# Fitting a nanobody to the tRNA methyltransferase TrmI

The surface this nanobody covers on TrmI, the tRNA (adenine(58)-N(1))-methyltransferase, comprises a helix, the loop and strand that follow it, and a neighbouring patch near the N-terminus. It offers a mixture of charged, polar and hydrophobic side chains.

Target sequence: MNLDNELIIVKTDNNKYLAVIDITKEFITNEGKFNFKDIKSIPSIVKSSTDQTFKIYRPTFKEFILLMKRGPQIIYPKDISQIVIEANISSSSKVLEIGTGSGALTLYLINILNGSGSLTTLDISKTNQRRAKKTIERYLSTQEMNVNYSLKFINQELNKFNFSDYVNEIDTVITDVPEPWEFFDKNIIDTDLFWVSYLPSITQVIKMKECLELNKFEDIEVKEVILRDWYLNKKIARPNNKLISHTGFLLSARYIKFD

Starting nanobody (VHH): QLQLVESGGGLVQPGGSLRLSCEASGFSVSGRGMGWYRQAPGKQRELVAYIATGGRTNYADSVKGRFTISRDNAKNTVYLQMNSLRPEDTAIYYCAKPGFDDDNEFRLYWGKGTPVTVSS

Modelled complex:
């Protein structure tokens, strides 16, 4: 069995890591090391020469997203889950993602669409898209390839994007860019459309809300998602002191073509 | 240029065996998911077998226990061992690789195919 390039979790007594098996190399931590070639199966346990234990197993999607090596800031799973709900994403959705970023949301959307719908992702940064492509290929290479994913990358400025070229090819727009209102510099919506913007500041939310109102969107809503973890052991039950309180605002809306 | 060249197809009697080969060039089959698909006349192309980067395999229900996918990294080749062949296995067999193409679309890249006919 050749496990080279397999995506794994390495769990030590105190830490959890995401790694790609490279049989020519060692995996090195503050808690010890082992040669990747010593992994004979997944899952398994590997011990170092100093008797340090490493548990090896396949990552969940959540683990992949939270542990992957990052360029740009990711959208956290708590926000991704709510974006999916607010944008009414199903396996048949035809999604335009504006702002590929790290590819975290991109990959989650591919997983939901599962070869039935389509995903087009736009970013001005060739560097971001190159990193996202590698991340996506690595993840998908570990999955069963019995689905035919529809995924296209576009490297372009948002104010030059022509939505009319995609009529009937997009029913959902999700944005993770500072100035999503630039979409409407050149584009008029005349088809049913779900819209969700992920925005870091309330000032951007106010501006985008006004833009969506001017463009006749319905059901404009604004929210934050706060996720609280709890710490439980034999003697203690309380909320975790480390709380990620604010990550961004979700601005959701829909366009309804009334004929 | 990326190429996938299938070979090893032909005419075989029911119950017989064939070994299909897919030689890749322009990329390495090691560390990559690879698959075999087939298309019978008038039918849609269907997945037959898949081998993931770590060697995990998946098969269509119709071929489980009869077909085996494998790869040889040294020859940059993916194989499909087909045993206990049936007339319904008659199709053109295609090797496939997932990835991004020159148009930045994630899709399956196909070889030209190798025909397999199972008949008495």
């Amino acid at each position: 069995m050749n496990l080279d390039n397999e995506l794994i979790i390495v769990k030590t007594d105190n830490n959890k890591y995401l790694a790609v098996i490279d049989i020519t190399k060692e995996f090195i931590t503050n808690e010890g090391k082992f040669n990747f070639k010593d992994i004979k199966s997944i899952p398994s346990i590997v011990k170092s020469s100093t008797d340090q234990t490493f548990k090896i197993y396949r990552p969940t999607f959540k683990e992949f997203i939270l542990l992957m090596k990052r360029g740009p800031q990711i959208i956290y799973p708590k926000d991704i889950s709510q974006i999916v709900i607010e944008a009414n994403i199903s396996s048949s959705s035809k999604v335009l993602e504006i702002g590929t970023g790290s590819g975290a949301l991109t990959l989650y959307l591919i997983n939901i669409l599962n070869g039935s719908g389509s995903l087009t992702t736009l970013d001005i940064s060739k560097t971001n898209q190159r990193r996202a492509k590698k991340t996506i290929e690595r993840y998908l290479s570990t999955q069963e390839m019995n689905v035919n994913y529809s995924l296209k990358f576009i490297n372009q400025e948002l104010n030059k994007f022509n939505f009319s070229d995609y009529v009937n090819e997009i029913d959902t727009v999700i944005t993770d860019v500072p100035e999503p209102w630039e979409f409407f510099d050149k584009n008029i919506i005349d088809t049913d459309l779900f819209w969700v913007s992920y925005l870091p500041s309330i000032t951007q939310v106010i501006k985008m809300k006004e833009c969506l109102e001017l463009n006749k969107f319905e059901d404009i809503e604004v929210k934050e998602v706060i996720l609280r973890d709890w710490y439980l052991n034999k003697k203690i039950a309380r909320p975790n002191n480390k709380l990620i309180s604010h990550t961004g605002f979700l601005l959701s809306a829909r366009y309804i073509k009334f004929d | 240029q990326l190429q996938l060249v299938e070979s090893g197809g032909g005419l075989v009697q029911p119950g017989g065996s064939l070994r299909l080969s897919c030689e890749a060039s322009g990329f390495s089959v090691s560390g990559r998911g690879m698959g075999w698909y087939r298309q019978a006349p008038g039918k849609q192309r269907e997945l037959v077998a898949y081998i993931a980067t770590g060697g995990r395999t998946n098969y269509a229900d119709s071929v489980k226990g009869r077909f085996t996918i494998s790869r040889d990294n040294a020859k940059n080749t993916v194989y499909l061992q087909m045993n206990s062949l049936r007339p319904e296995d008659t199709a053109i067999y295609y090797c496939a690789k997932p990835g991004f193409d020159d148009d930045n679309e994630f899709r399956l890249y196909w070889g030209k195919g190798t025909p397999v006919t199972v008949s008495s």

Residues are numbered sequentially along each chain, without an antibody numbering scheme. Every structure and effect on binding here is a computed estimate, presumably reasonable but never measured. Each round alters the working design, meaning the best nanobody so far. The starting sequence has no reliably predicted position on the target.

## Round 1: F106Y

With F106Y in CDR3, predicted binding is improved. The nanobody now takes a defined position, with its Tyr106 resting against target Leu140, Tyr149 and Leu151 and forming a backbone-to-backbone hydrogen bond with Leu151. An aromatic ring suits this hydrophobic patch, but phenylalanine has one too, and the contacts do not explain why the hydroxyl helps. The change enters the working design.

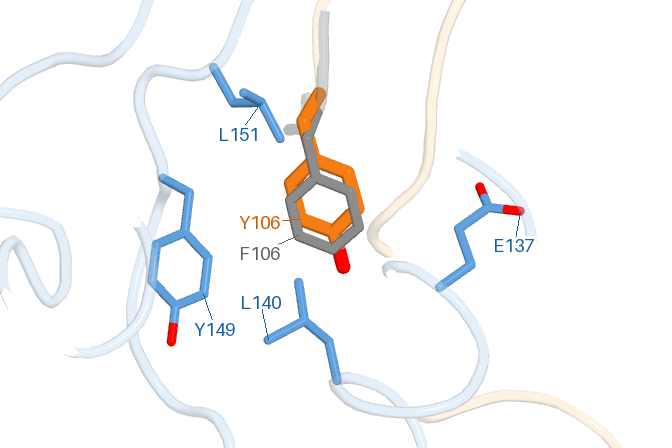
F106Y beside target Leu140, Tyr149 and Leu151, with the old side chain gray, the new one orange and target residues blue. Dashes in these pictures mark polar contacts in a single prediction; a bond that most other predictions lack is treated as absent in the text.

## Round 2: G54R

G54R in CDR2 greatly reduces predicted binding. Binder Gly54 only grazes target Asn2, Asp4 and Glu6, and with arginine the complex can no longer be modelled with confidence. The nearby acids might seem to invite a positive charge, but in this design a long side chain may be hard to accommodate. Glycine stays.

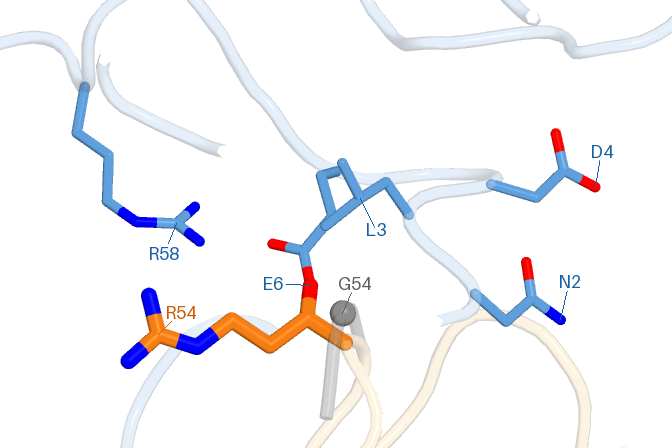
G54R with target Asn2, Asp4, Glu6 and Arg58.

## Round 3: Y106Q

Predicted binding is sharply reduced by Y106Q. The binder gives up the ring that lies against target Leu140, Tyr149 and Leu151, and no dependable arrangement emerges. Glutamine could make the same backbone hydrogen bond, so the missing aromatic surface is the likelier cause. Tyrosine is retained.

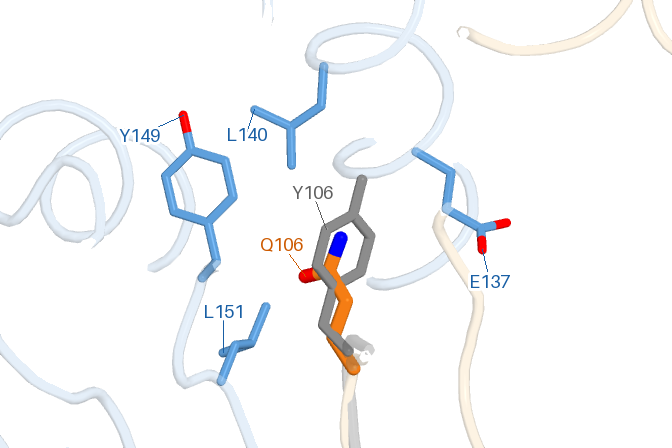
Y106Q laid onto the earlier design's pose, near target Leu140, Tyr149 and Leu151.

## Round 4: G54K

G54K leaves predicted binding much reduced. In place of glycine's glancing contact with target Asn2, Asp4 and Glu6, there is no trustworthy placement at all. Lysine behaves as arginine does in round 2, suggesting that the loop, in its present surroundings, takes poorly to a long positive side chain. The change is dropped.

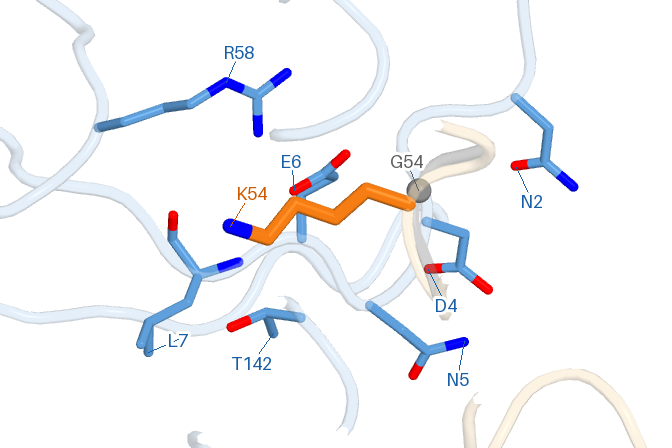
G54K laid onto the earlier design's pose, near target Asp4, Glu6, Arg58 and Thr142.

## Round 5: R56E and L108H

When R56E in CDR2 is paired with L108H in CDR3, predicted binding is greatly reduced. Binder Arg56 contacts target Glu144 and the like-charged Arg58, and hydrogen-bonds to the backbone of Thr142. Binder Leu108 merely brushes target Asn148.

The variant has no settled position and is discarded. Glutamate could relieve repulsion from Arg58, but it cannot donate that hydrogen bond and may repel Glu144. Histidine's share of the loss cannot be separated out.

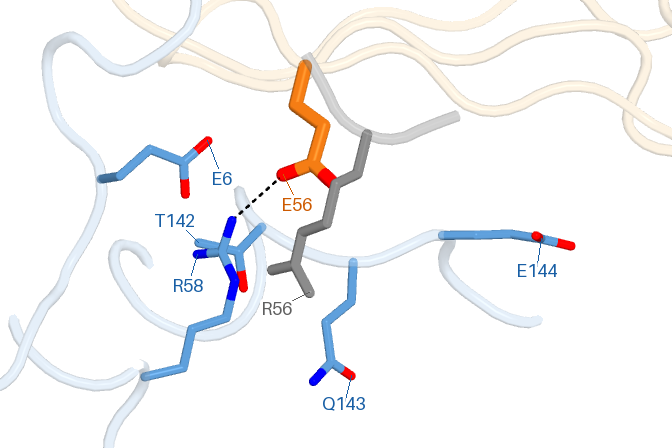
R56E with target Arg58, Thr142 and Glu144.

## Round 6: E105D

E105D in CDR3 strongly reduces predicted binding. Binder Glu105 lies along target Lys152 and forms a salt bridge with it, whereas the aspartate variant cannot be placed reliably. Aspartate keeps the charge but is one methylene shorter, so reach probably matters here. The working design keeps glutamate.

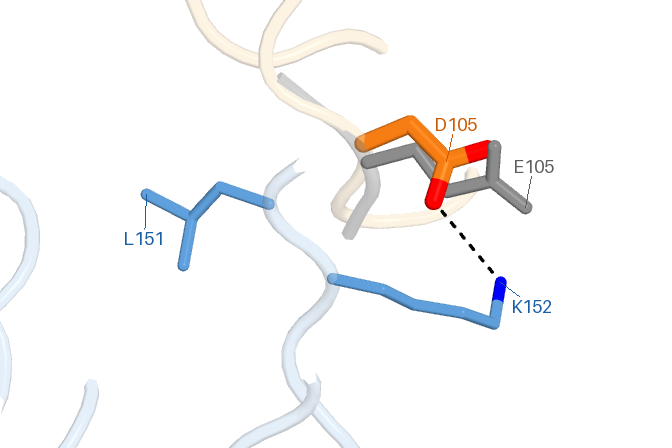
E105D beside target Leu151 and Lys152.

## Round 7: G33L and N104G

Together, G33L in CDR1 and N104G in CDR3 improve predicted binding. Binder Gly33 hardly reaches target Ser141, while leucine fits against both Ser141 and Met145. Binder Gly104 keeps the backbone hydrogen bond to target Phe153, but loses asparagine's hydrogen bond to Lys133 and its packing against both residues.

Elsewhere, binder Ala52 eases off target Thr142, and binder Arg56 parts from target Arg58. New hydrophobic contact, less repulsion or glycine's backbone freedom could each contribute. Both changes are carried forward.

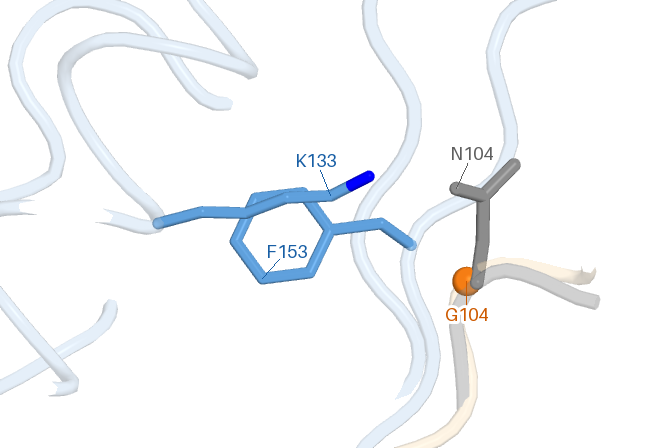
N104G with target Lys133 and Phe153.

## Round 8: R32Y

After R32Y in CDR1, predicted binding is essentially unchanged. Either side chain only skims target Glu137 and Ser141. The backbone of binder Leu33 gains a hydrogen bond to Ser141, and binder Pro98 and Leu108 settle against target Met145 and Val147, respectively, while binder Leu47 leaves target Asn146. These shifts bring no clear net benefit, and the change is not adopted.

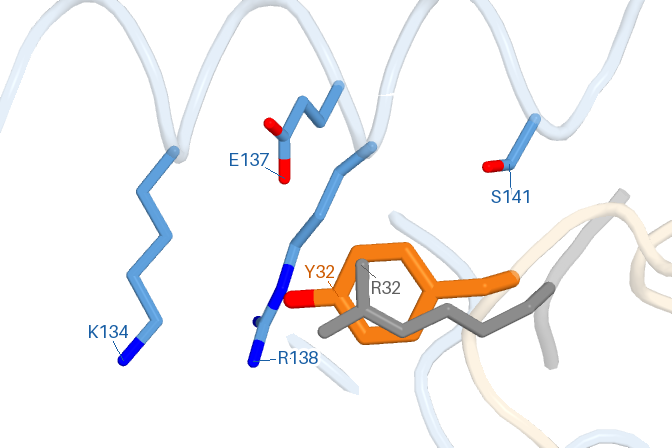
R32Y near target Glu137, Arg138 and Ser141.

## Round 9: G31L and R32Y

Combining G31L with R32Y leaves predicted binding about the same. Binder Gly31 lightly touches target Asp4, Asn5 and Ser141, and leucine sits just as loosely by Asn5, Arg138 and Ser141. Binder Tyr32 now leans on target Glu137, and the surrounding shifts of round 8 recur. The added bulk apparently contributes little, so the working design stands.

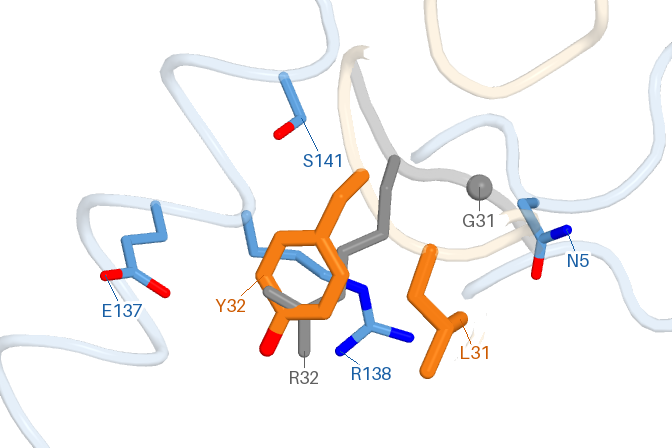
G31L and R32Y near target Asn5, Glu137, Arg138 and Ser141, with the old binder laid onto the new pose.

## Round 10: G31L, R32Y, T53S and G54R

With G31L and R32Y in CDR1 plus T53S and G54R in CDR2, predicted binding is improved. Formerly marginal positions now engage: binder Leu31 meets target Asn5 and Arg138, and binder Tyr32 meets Glu137 and Arg138. Binder Ser53 loses threonine's contact with target Glu6, keeps its packing and backbone pairing with Ser141, and adds a hydrogen bond to that residue's backbone.

Where the backbone of binder Gly54 hydrogen-bonds to target Glu6, arginine forms a salt bridge and lies against Glu6, Thr142 and the like-charged Arg58. Binder Lys97 gains a salt bridge to target Glu137, alongside the shifts seen in round 8.

G54R is damaging in round 2, so its effect evidently depends on context. The smaller serine may open access to Glu6, though the round 7 changes could also matter. All four changes are kept, with none individually credited.

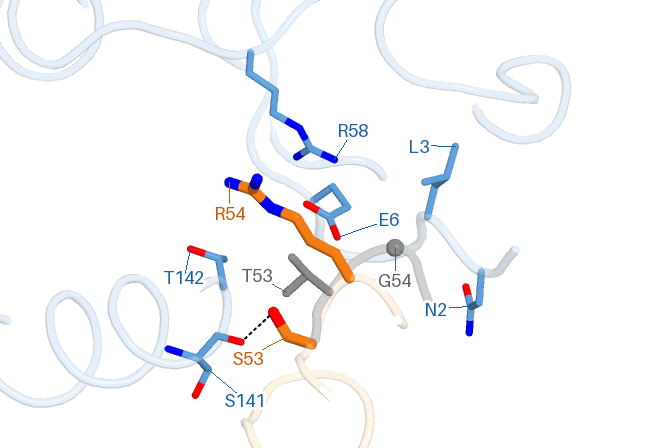
T53S and G54R with target Glu6, Arg58, Ser141 and Thr142.

## Round 11: G35L and Y106R

The pairing of G35L in CDR1 and Y106R in CDR3 reduces predicted binding severely. Binder Gly35 scarcely meets target Met145, while binder Tyr106 covers Leu140, Tyr149 and Leu151. The variant finds no convincing position. Charge on that hydrophobic patch is a plausible cause, but leucine might also crowd the space left by glycine. Neither change is kept.

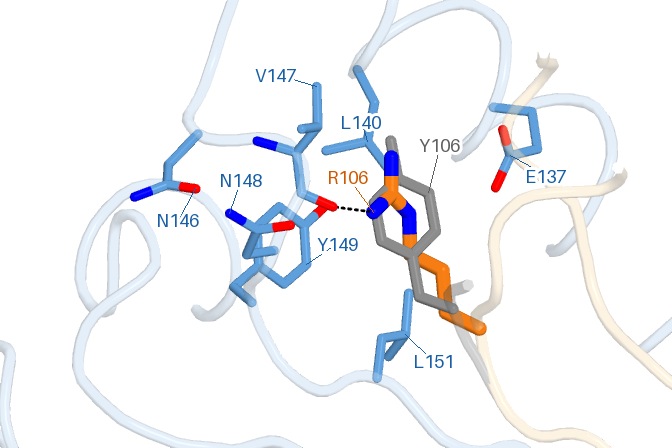
Y106R with target Glu137, Leu140, Tyr149 and Leu151.

## Round 12: A52N

A52N in CDR2 improves predicted binding. Binder Ala52 makes only faint contact with target Ser141 and Gln143. Asparagine nestles against Thr142 and hydrogen-bonds to the backbones of Thr142 and Gln143. Its amide probably satisfies polar groups on the target loop in a way a methyl group cannot. It joins the working design.

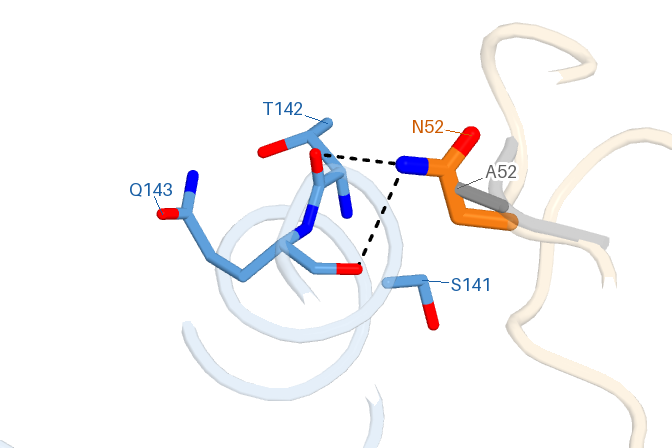
A52N beside target Ser141, Thr142 and Gln143.

## Round 13: Y32E

Y32E makes no appreciable difference to predicted binding. Binder Tyr32 rests on target Glu137, whereas glutamate just brushes Ser141. Binder Leu31 loses contact with target Arg138, and binder Leu33 and Asn52 lose hydrogen bonds to Ser141 and Gln143, respectively. In possible compensation, binder Tyr37 reaches target Met145 and binder Ser53 gains a hydrogen bond to Ser141. Position 32 appears tolerant, and tyrosine remains.

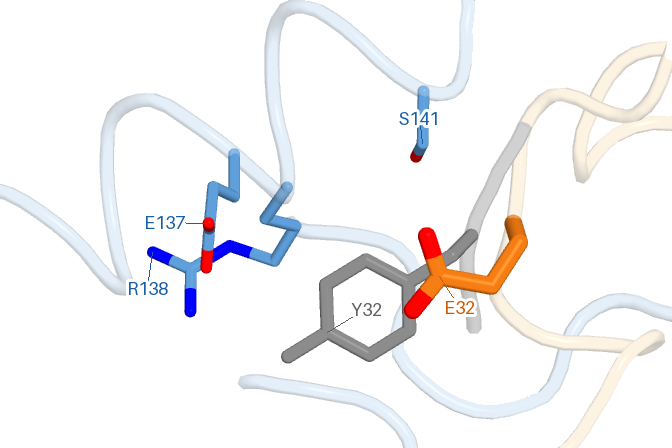
Y32E near target Glu137, Arg138 and Ser141.

## Round 14: Y50P and G104S

With Y50P in CDR2 and G104S in CDR3, predicted binding is reduced. Binder Tyr50 spans target Glu144 and Met145, but proline reaches only Met145, and binder Asn52 stops packing against target Thr142. Binder Ser104 preserves the backbone bond to target Phe153, and the backbone of binder Asp103 gains a hydrogen bond to target Lys133. The losses point toward proline, which is smaller and constrains the backbone, though serine may share responsibility. Both are set aside.

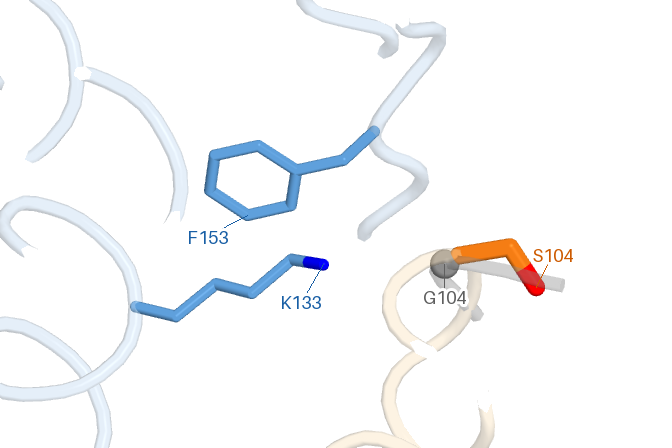
G104S with target Lys133 and Phe153.

## Round 15: P98G

P98G in CDR3 reduces predicted binding. Binder Pro98 presses against target Met145, which glycine hardly reaches. Binder Leu31 and Tyr32 lose their packing on the target helix, and Leu33 its hydrogen bond to target Ser141. New contacts from binder Tyr37, Leu47 and Ser53 do not make up the difference. Proline probably supplies both hydrophobic surface and loop stiffness, and it stays.

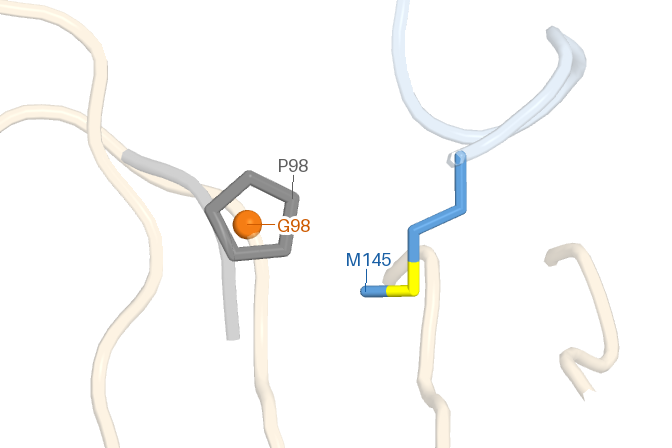
P98G beside target Met145.

## The resulting nanobody

The best design is the one from round 12, with predicted binding greatly improved over the start and a confidently modelled interface. It carries G31L, R32Y, G33L, A52N, T53S, G54R, N104G and F106Y.

Final sequence: QLQLVESGGGLVQPGGSLRLSCEASGFSVSLYLMGWYRQAPGKQRELVAYINSRGRTNYADSVKGRFTISRDNAKNTVYLQMNSLRPEDTAIYYCAKPGFDDDGEYRLYWGKGTPVTVSS

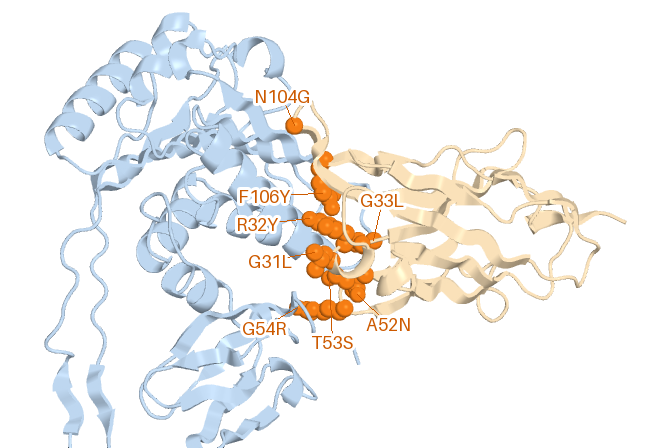
The final complex, with the target pale blue, the binder pale orange and side chains that differ from the start as orange spheres.

## What TrmI wants from a binder

Along the target strand, the predictions favor backbone pairing from binder Gly104 and Tyr106, with the tyrosine ring on the hydrophobic patch and a glutamate at 105 reaching target Lys152. Binder Phe100 spans helix and strand, and binder Lys97 pairs with target Glu137, although neither is varied here.

Around target Met145, they favor nonpolar surface from binder Leu33, Leu47, Tyr50 and Pro98. The target backbone from Ser141 to Gln143 suits compact hydrogen-bonding side chains such as binder Asn52 and Ser53. Binder position 32 accepts varied chemistry.

The predictions argue against replacing binder Tyr106, shortening Glu105 or turning Pro98 into glycine and, less certainly, against glutamate at 56 or proline at 50. A positive residue at 54 is favored only in the company of other changes, so a nearby opposite charge is not reason enough to add one.